The starting design is a 73-residue minibinder that lays a five-stranded sheet against its target, a pyridoxamine 5'-phosphate oxidase family protein. All structures and outcomes here are model predictions, and none comes from an experiment.

Target: MKSHPAGATTASSAGSVPGRQMDELGADEALQLLGSAELGRIVFTRHALPAVRPVNHVLDAGDIIVRVQDGSTLAALLATRQGTGVVVAYEADDIDPGEHLGWSVVATGYATAVTDPDEIERYVRLLEPWAVGSASGAIRIRPDLITGFRLREGGP

Starting binder: EFEIRRSRGNRFNALIRSESGDTIALRYRRRGDENRLLVNLPDFSLLVLDLPSKPTEEQLQRIVDAAAEALRQ

Predicted starting complex, target first:
């Protein structure tokens, strides 16, 4: 799915009155911002129903790496795909709810299970699970499309 | 050049951009006794550094300054 530019048409304040401005992020900057964040949300479809899960991630060599609990819906779905993967969206943001400043990024691409035991051990150690006591694997999301926006204070 | 720098409790992140557009992203977090600095290089590779202790604000600024200097090469 191809994203539209983030946000509605923005109008910068002229003169002395500041306002919020919404700037579209370039792909490389969006990806780096996503990598600088700790929490994101993976969005996928199972049995024609949307599912959303908050997860921790890291960015490694351009791929988004996510730790998942064994037996989770997503882990089970990927186990049946024989390495071809599942199309997902991944969103991360850092927006101050009071000041409405920050950024939001969405990456879309295929999620596949990480299968190399050495990579799994490295990624599991790097990523803290959200749920206590989970046995763990790792998922690799290769971003095919990445879009985002920045909200900043406008004007001088 | 500095872009985004946030510090909240045991976390810190920054995005540093060169004049050519190359970036380094820094992400520090503390988890229990682990102090980790995650660095995404301009090619998006991930460098992970285990620190002996939580860095002070001055040490964090020096890390930011070192990343900026590395980008100027």

The sheet crosses the target helix carrying Gln32 and Leu33, with binder Thr23 and Leu41 hydrogen bonding to Gln32 through their backbones. On one side, binder Arg6 pairs with target Asp94. On the other, binder Phe44, Leu46 and Val48 cover a stretch from target Leu31 across Val58 to Leu126. All mutations below are in the binder.

## Candidate 1: position 54

With p.Lys54Pro, predicted binding is essentially unchanged. Neither side chain makes lasting contact with the target from this loop, and the starting design stays.

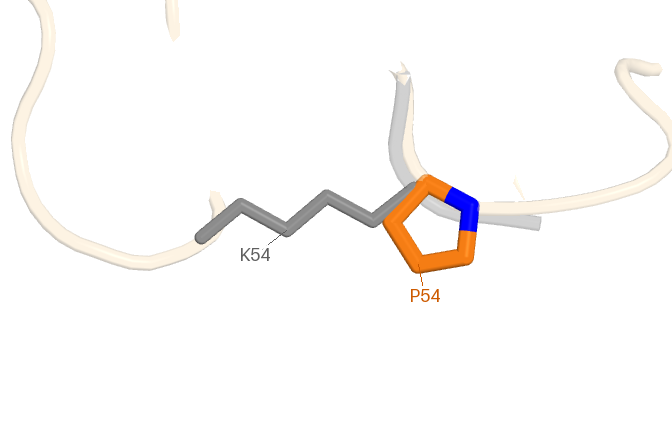
The p.Lys54Pro site has no target residue near enough to draw; close-ups show old side chains in gray, new ones in orange and target residues in blue. Each close-up shows one of several predicted models, with close polar atoms joined by dashes; some don't hold up in repeat predictions, and the text doesn't count them.

## Candidate 2: position 6

p.Arg6Thr is predicted to be tolerated, without benefit. Threonine gives up arginine's packing and salt bridge with target Asp94, suggesting that this first-strand pairing is dispensable. Arg6 is retained.

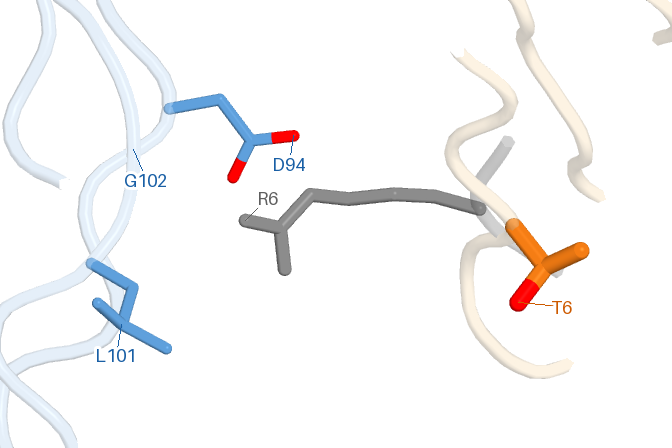
p.Arg6Thr with target Asp94, Leu101 and Gly102.

## Candidate 3: positions 25 and 44

p.Ala25Lys + p.Phe44Trp is far inferior by the score and is dropped. Ala25 sat against target Gln32, while Phe44 nestled among target Asp28, Leu31, Gln32 and Ala61. The variant cannot be placed reliably. Both replacements are larger, so crowding is plausible, but either could be responsible.

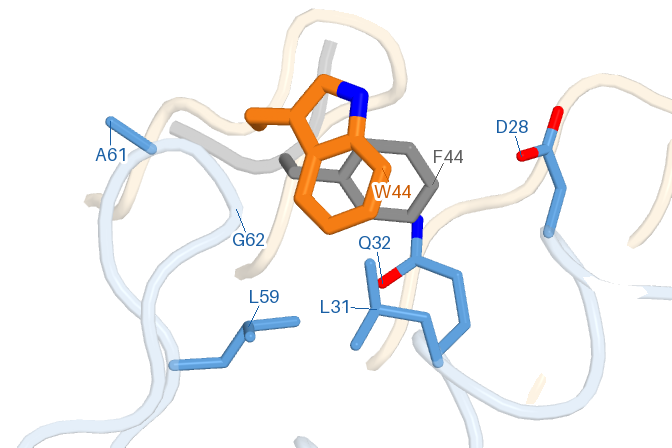
p.Phe44Trp overlaid on the earlier pose, near target Leu31, Gln32 and Ala61.

## Candidate 4: position 4

The modelled interface improves with p.Ile4Tyr, which becomes the best design so far. Isoleucine reached only target Leu33 from the first strand. Tyrosine keeps that contact and also packs against and hydrogen bonds to target Asp94 and Trp103. A ring with a polar tip seems well suited to this partly greasy, partly polar patch.

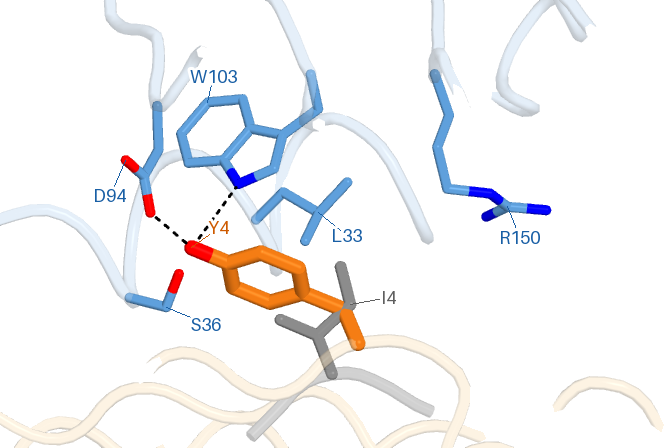
p.Ile4Tyr with target Leu33, Asp94 and Trp103.

## Candidate 5: positions 27 and 41

p.Arg27Phe + p.Leu41Gln is predicted to be severely damaging and is discarded. No dependable pose remains. Arg27 had hydrogen bonded to the backbone of target Ala37 and His57 and formed a salt bridge with Glu38, which a phenyl ring cannot do. Leu41, whose backbone bonded to target Gln32, changes too, so the blame cannot be assigned.

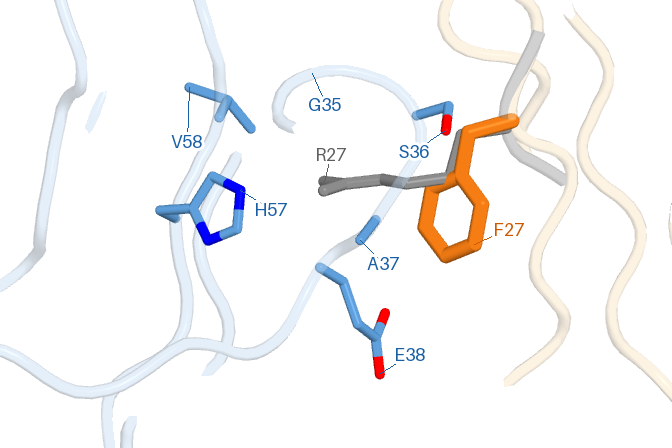
p.Arg27Phe with target Ala37, Glu38 and His57.

## Candidate 6: position 15

Predicted binding is stronger with p.Leu15Val, and it is carried forward. This second-strand residue stays against target Gln32 and Leu33 but releases Glu29, while binder Ala25 gains contact with target Ser36. The smaller, strand-favoring valine may let the sheet settle better, even though the Tyr4 hydrogen bond to target Trp103 and the Arg27 salt bridge disappear.

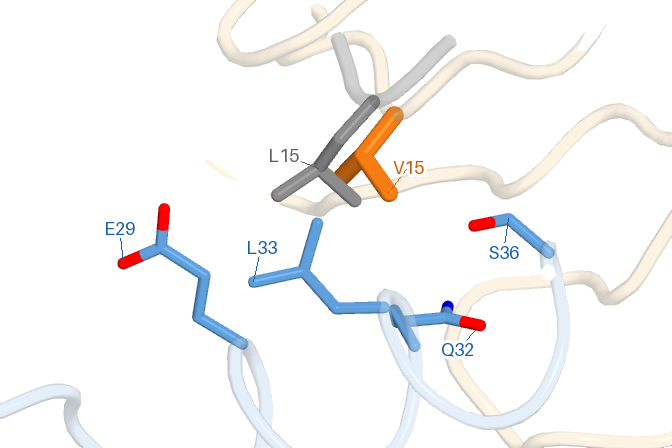
p.Leu15Val with target Glu29, Gln32 and Leu33.

## Candidate 7: position 41

Under p.Leu41Phe the modelled interface deteriorates sharply, so leucine stays. Leu41 bonded to target Gln32 through its fourth-strand backbone, and the variant has no trustworthy placement. Phenylalanine could make the same bond, so the contacts leave the loss unexplained. Disturbed packing within the binder is one possibility.

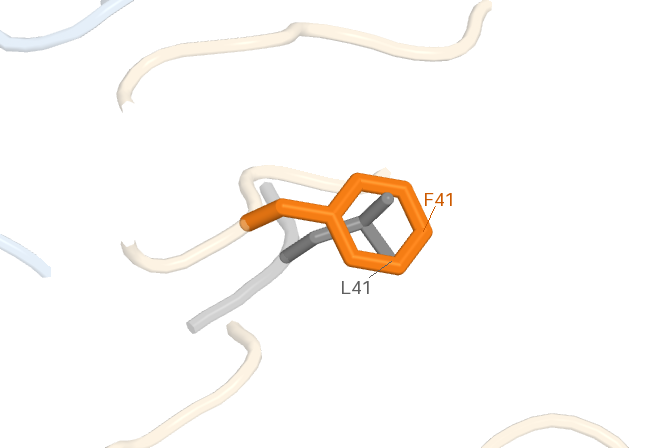
p.Leu41Phe overlaid on the earlier pose, with no target residue near enough to draw.

## Candidate 8: position 4

p.Tyr4Arg is inferior by the score and is not kept. Arginine might seem a natural partner for target Asp94, yet it settles on nothing, forfeiting tyrosine's contacts with target Leu33, Asp94 and Trp103. Binder Arg8 also loses its salt bridge to that aspartate. Charge apparently cannot substitute for the ring.

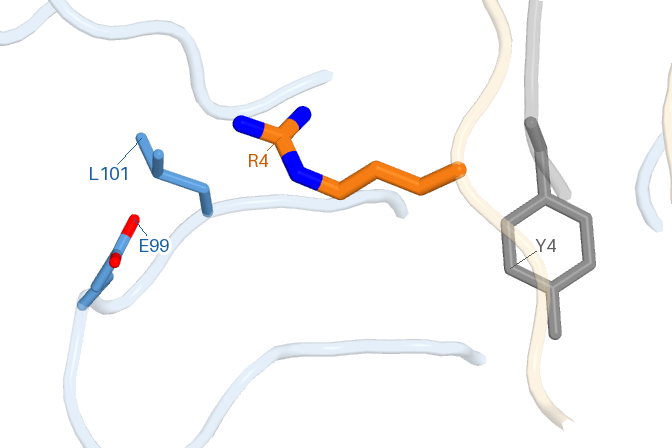
p.Tyr4Arg, with the old binder overlaid on the new pose, near target Glu99 and Leu101.

## Candidate 9: positions 13 and 25

Predicted binding is weaker for p.Asn13Gln + p.Ala25Thr, and both are left behind. Residue 13 trades a hydrogen bond to the backbone of target Ser36 for one to Asp94, while Thr25 touches target Gln32 and Ser36 as alanine did. Binder Tyr4 loses its packing, which may explain the decline, though either mutation could have caused that.

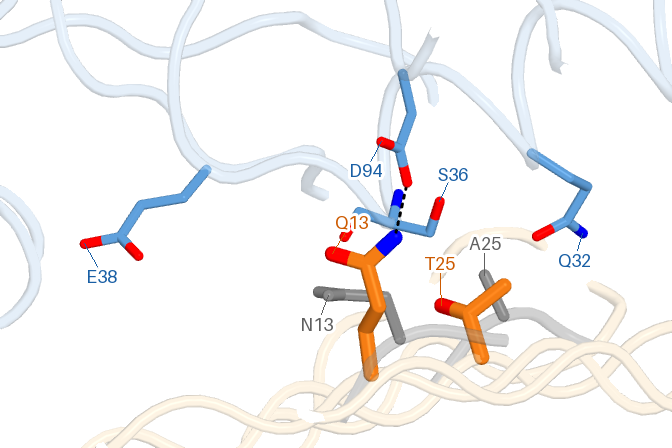
p.Asn13Gln + p.Ala25Thr with target Gln32, Ser36 and Asp94.

## Candidate 10: position 29

p.Arg29Tyr comes out about level by the score. Arginine's hydrogen bond to the backbone of target Leu126 gives way to a glancing contact, so this third-strand position seems to contribute little. Arg29 remains.

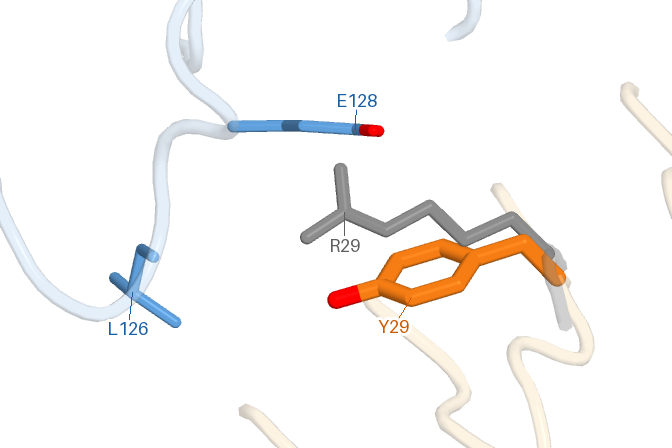
p.Arg29Tyr with target Leu126 and Glu128.

## Candidate 11: positions 23 and 25

p.Thr23Ile + p.Ala25Ser is predicted to be advantageous, giving a new best design so far. Ile23 keeps the backbone hydrogen bond to target Gln32 and adds packing against Glu29 and Gln32. Ser25 preserves alanine's contacts and adds backbone and side-chain hydrogen bonding to that glutamine. The third strand thus appears to hold target Gln32 more fully, although neither mutation can be credited alone.

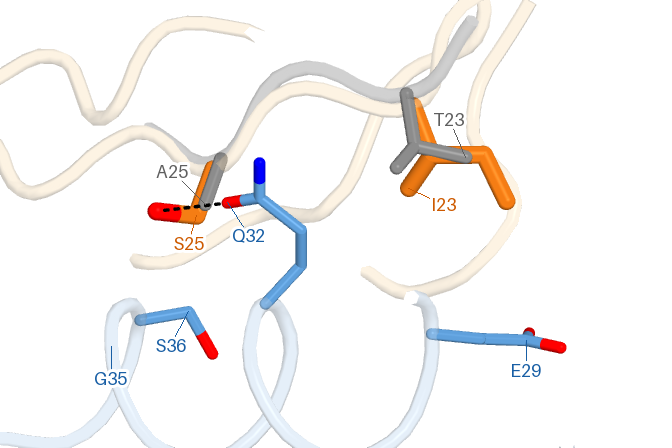
p.Thr23Ile + p.Ala25Ser with target Glu29, Gln32 and Ser36.

## Candidate 12: positions 25 and 45

With p.Ser25Thr + p.Ser45Trp, predicted binding is much weaker, and the pair is rejected. Ser25 was hydrogen bonded to target Gln32, while Ser45 only grazed target Asp60 and Ala61. The model no longer finds a convincing arrangement. Added bulk at either site could be the cause, though threonine at 25 still allowed a pose in candidate 9.

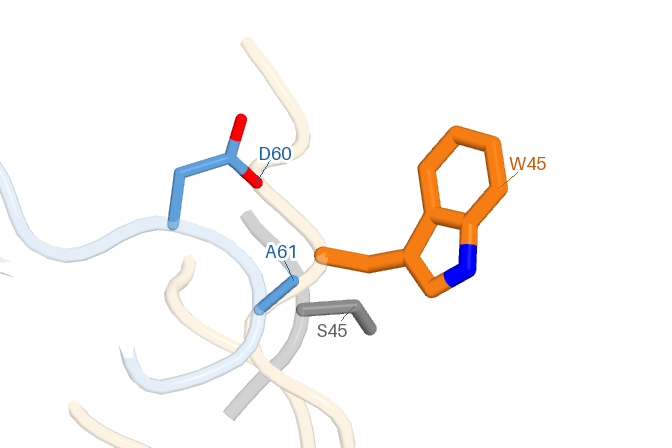
p.Ser45Trp overlaid on the earlier pose, beside target Asp60 and Ala61.

## Candidate 13: position 4

The modelled interface deteriorates with p.Tyr4Met, so tyrosine stays. Methionine reaches target Leu33 but misses Asp94 and Trp103, much like the original isoleucine. Hydrophobicity alone seems insufficient to span this patch.

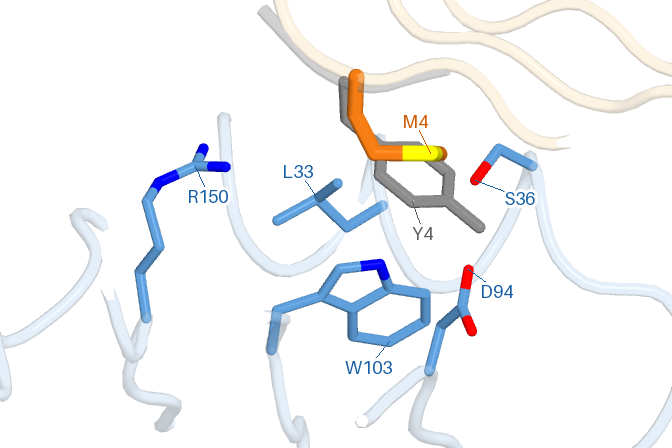
p.Tyr4Met with target Leu33, Asp94 and Trp103.

## Candidate 14: position 48

p.Val48Glu makes no appreciable difference to predicted binding and is not adopted. Glutamate keeps the fifth strand's contact with target Leu126 and adds a salt bridge to Arg125. The cost of shedding water from the charges may offset their attraction.

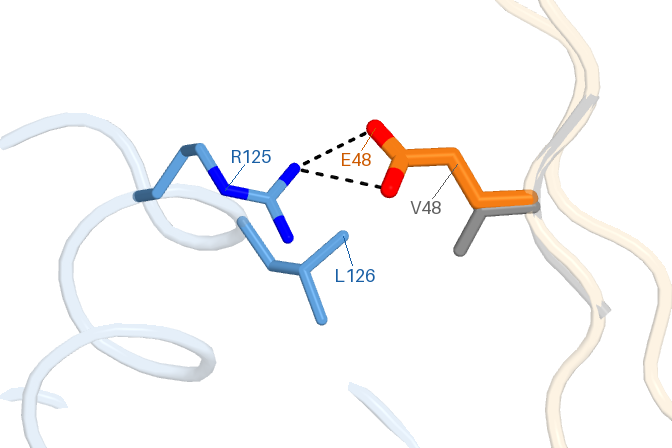
p.Val48Glu with target Arg125 and Leu126.

## Candidate 15: position 46

p.Leu46Tyr is predicted to be tolerated, with no net gain. Tyrosine stays on target Asp60, swaps Val58 for Leu126 and hydrogen bonds to Arg122, while binder Val48 loses its hold on target Leu126. This looks like a redistribution of contacts, and Leu46 is kept.

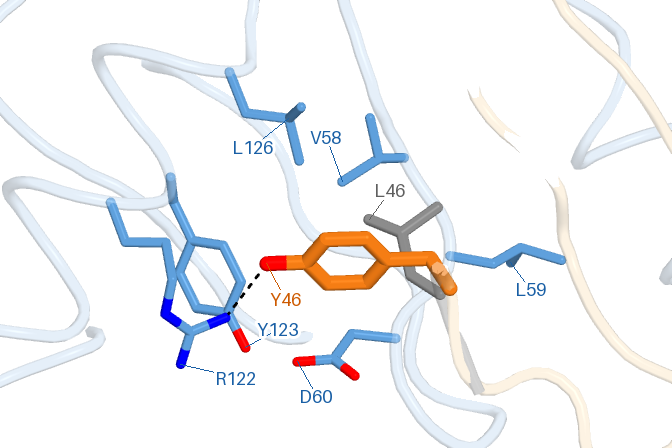
p.Leu46Tyr with target Val58, Asp60, Arg122 and Leu126.

## Candidate 16: positions 24 and 64

p.Ile24Leu + p.Val64Ala is superior by the score and becomes the best design so far. Residue 24 only brushes target Gln32 before and after, and residue 64, in the binder's helix, makes no lasting target contact. The interface offers no explanation, though altered packing inside the binder might.

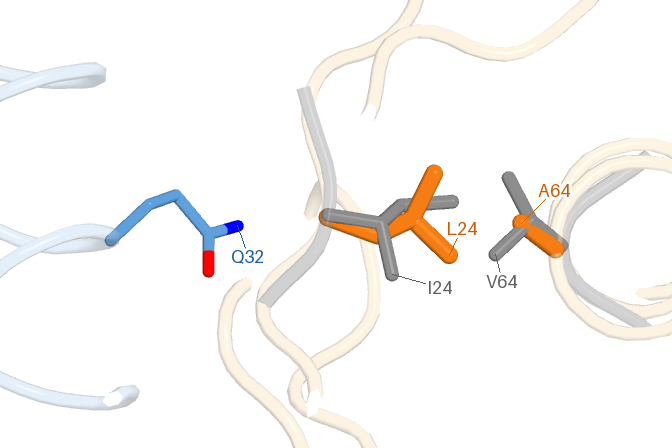
p.Ile24Leu + p.Val64Ala with target Gln32.

## Candidate 17: position 48

Predicted binding holds steady with p.Val48Ala. Alanine scarcely reaches target Leu126, where valine packed, which again suggests an undemanding position. Val48 is retained.

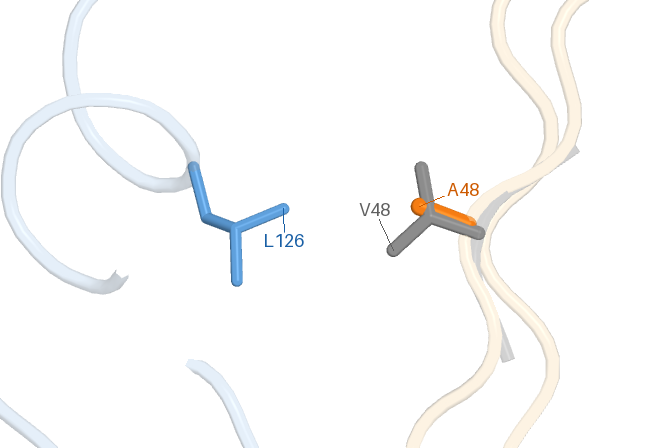
p.Val48Ala with target Leu126.

## The resulting design

The overall best is candidate 16, which carries p.Ile4Tyr + p.Leu15Val + p.Thr23Ile + p.Ile24Leu + p.Ala25Ser + p.Val64Ala. It is far superior to the start by the score, and its interface is predicted with confidence.

Final binder: EFEYRRSRGNRFNAVIRSESGDILSLRYRRRGDENRLLVNLPDFSLLVLDLPSKPTEEQLQRIADAAAEALRQ

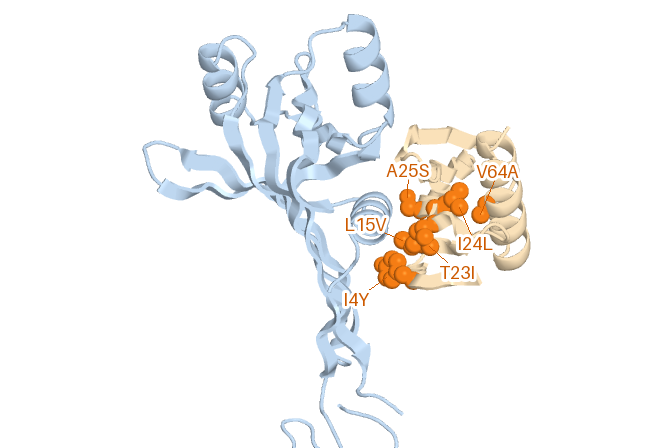
The final complex, with the target in pale blue, the binder in pale orange and side chains that differ from the start as orange spheres.

## What the target wants

The predictions favor a sheet fitted closely around target Gln32. Binder residues 23, 25 and 41 supply backbone hydrogen bonds to it, with Ile23 and the small, polar Ser25 favored as a pair and compact Val15 covering target Gln32 and Leu33. At binder position 4, tyrosine is preferred over isoleucine, methionine and arginine, probably because it links target Leu33, Asp94 and Trp103.

Binder Arg27 bonds to the backbone of target Ala37 and His57, and Phe44 fills the patch beside target Leu31. Both look worth keeping, although each was changed only alongside another residue. Leu41 is best left alone, and Leu24 with Ala64 is favored for reasons the contacts do not reveal.

Binder positions 6, 29, 46, 48 and 54 accept the replacements tried, and the added salt bridge at 48 brings no predicted gain. The changes to avoid are phenylalanine at 41, loss of the tyrosine at 4 and, more tentatively, anything larger than serine at 25 or tryptophan at 44 or 45.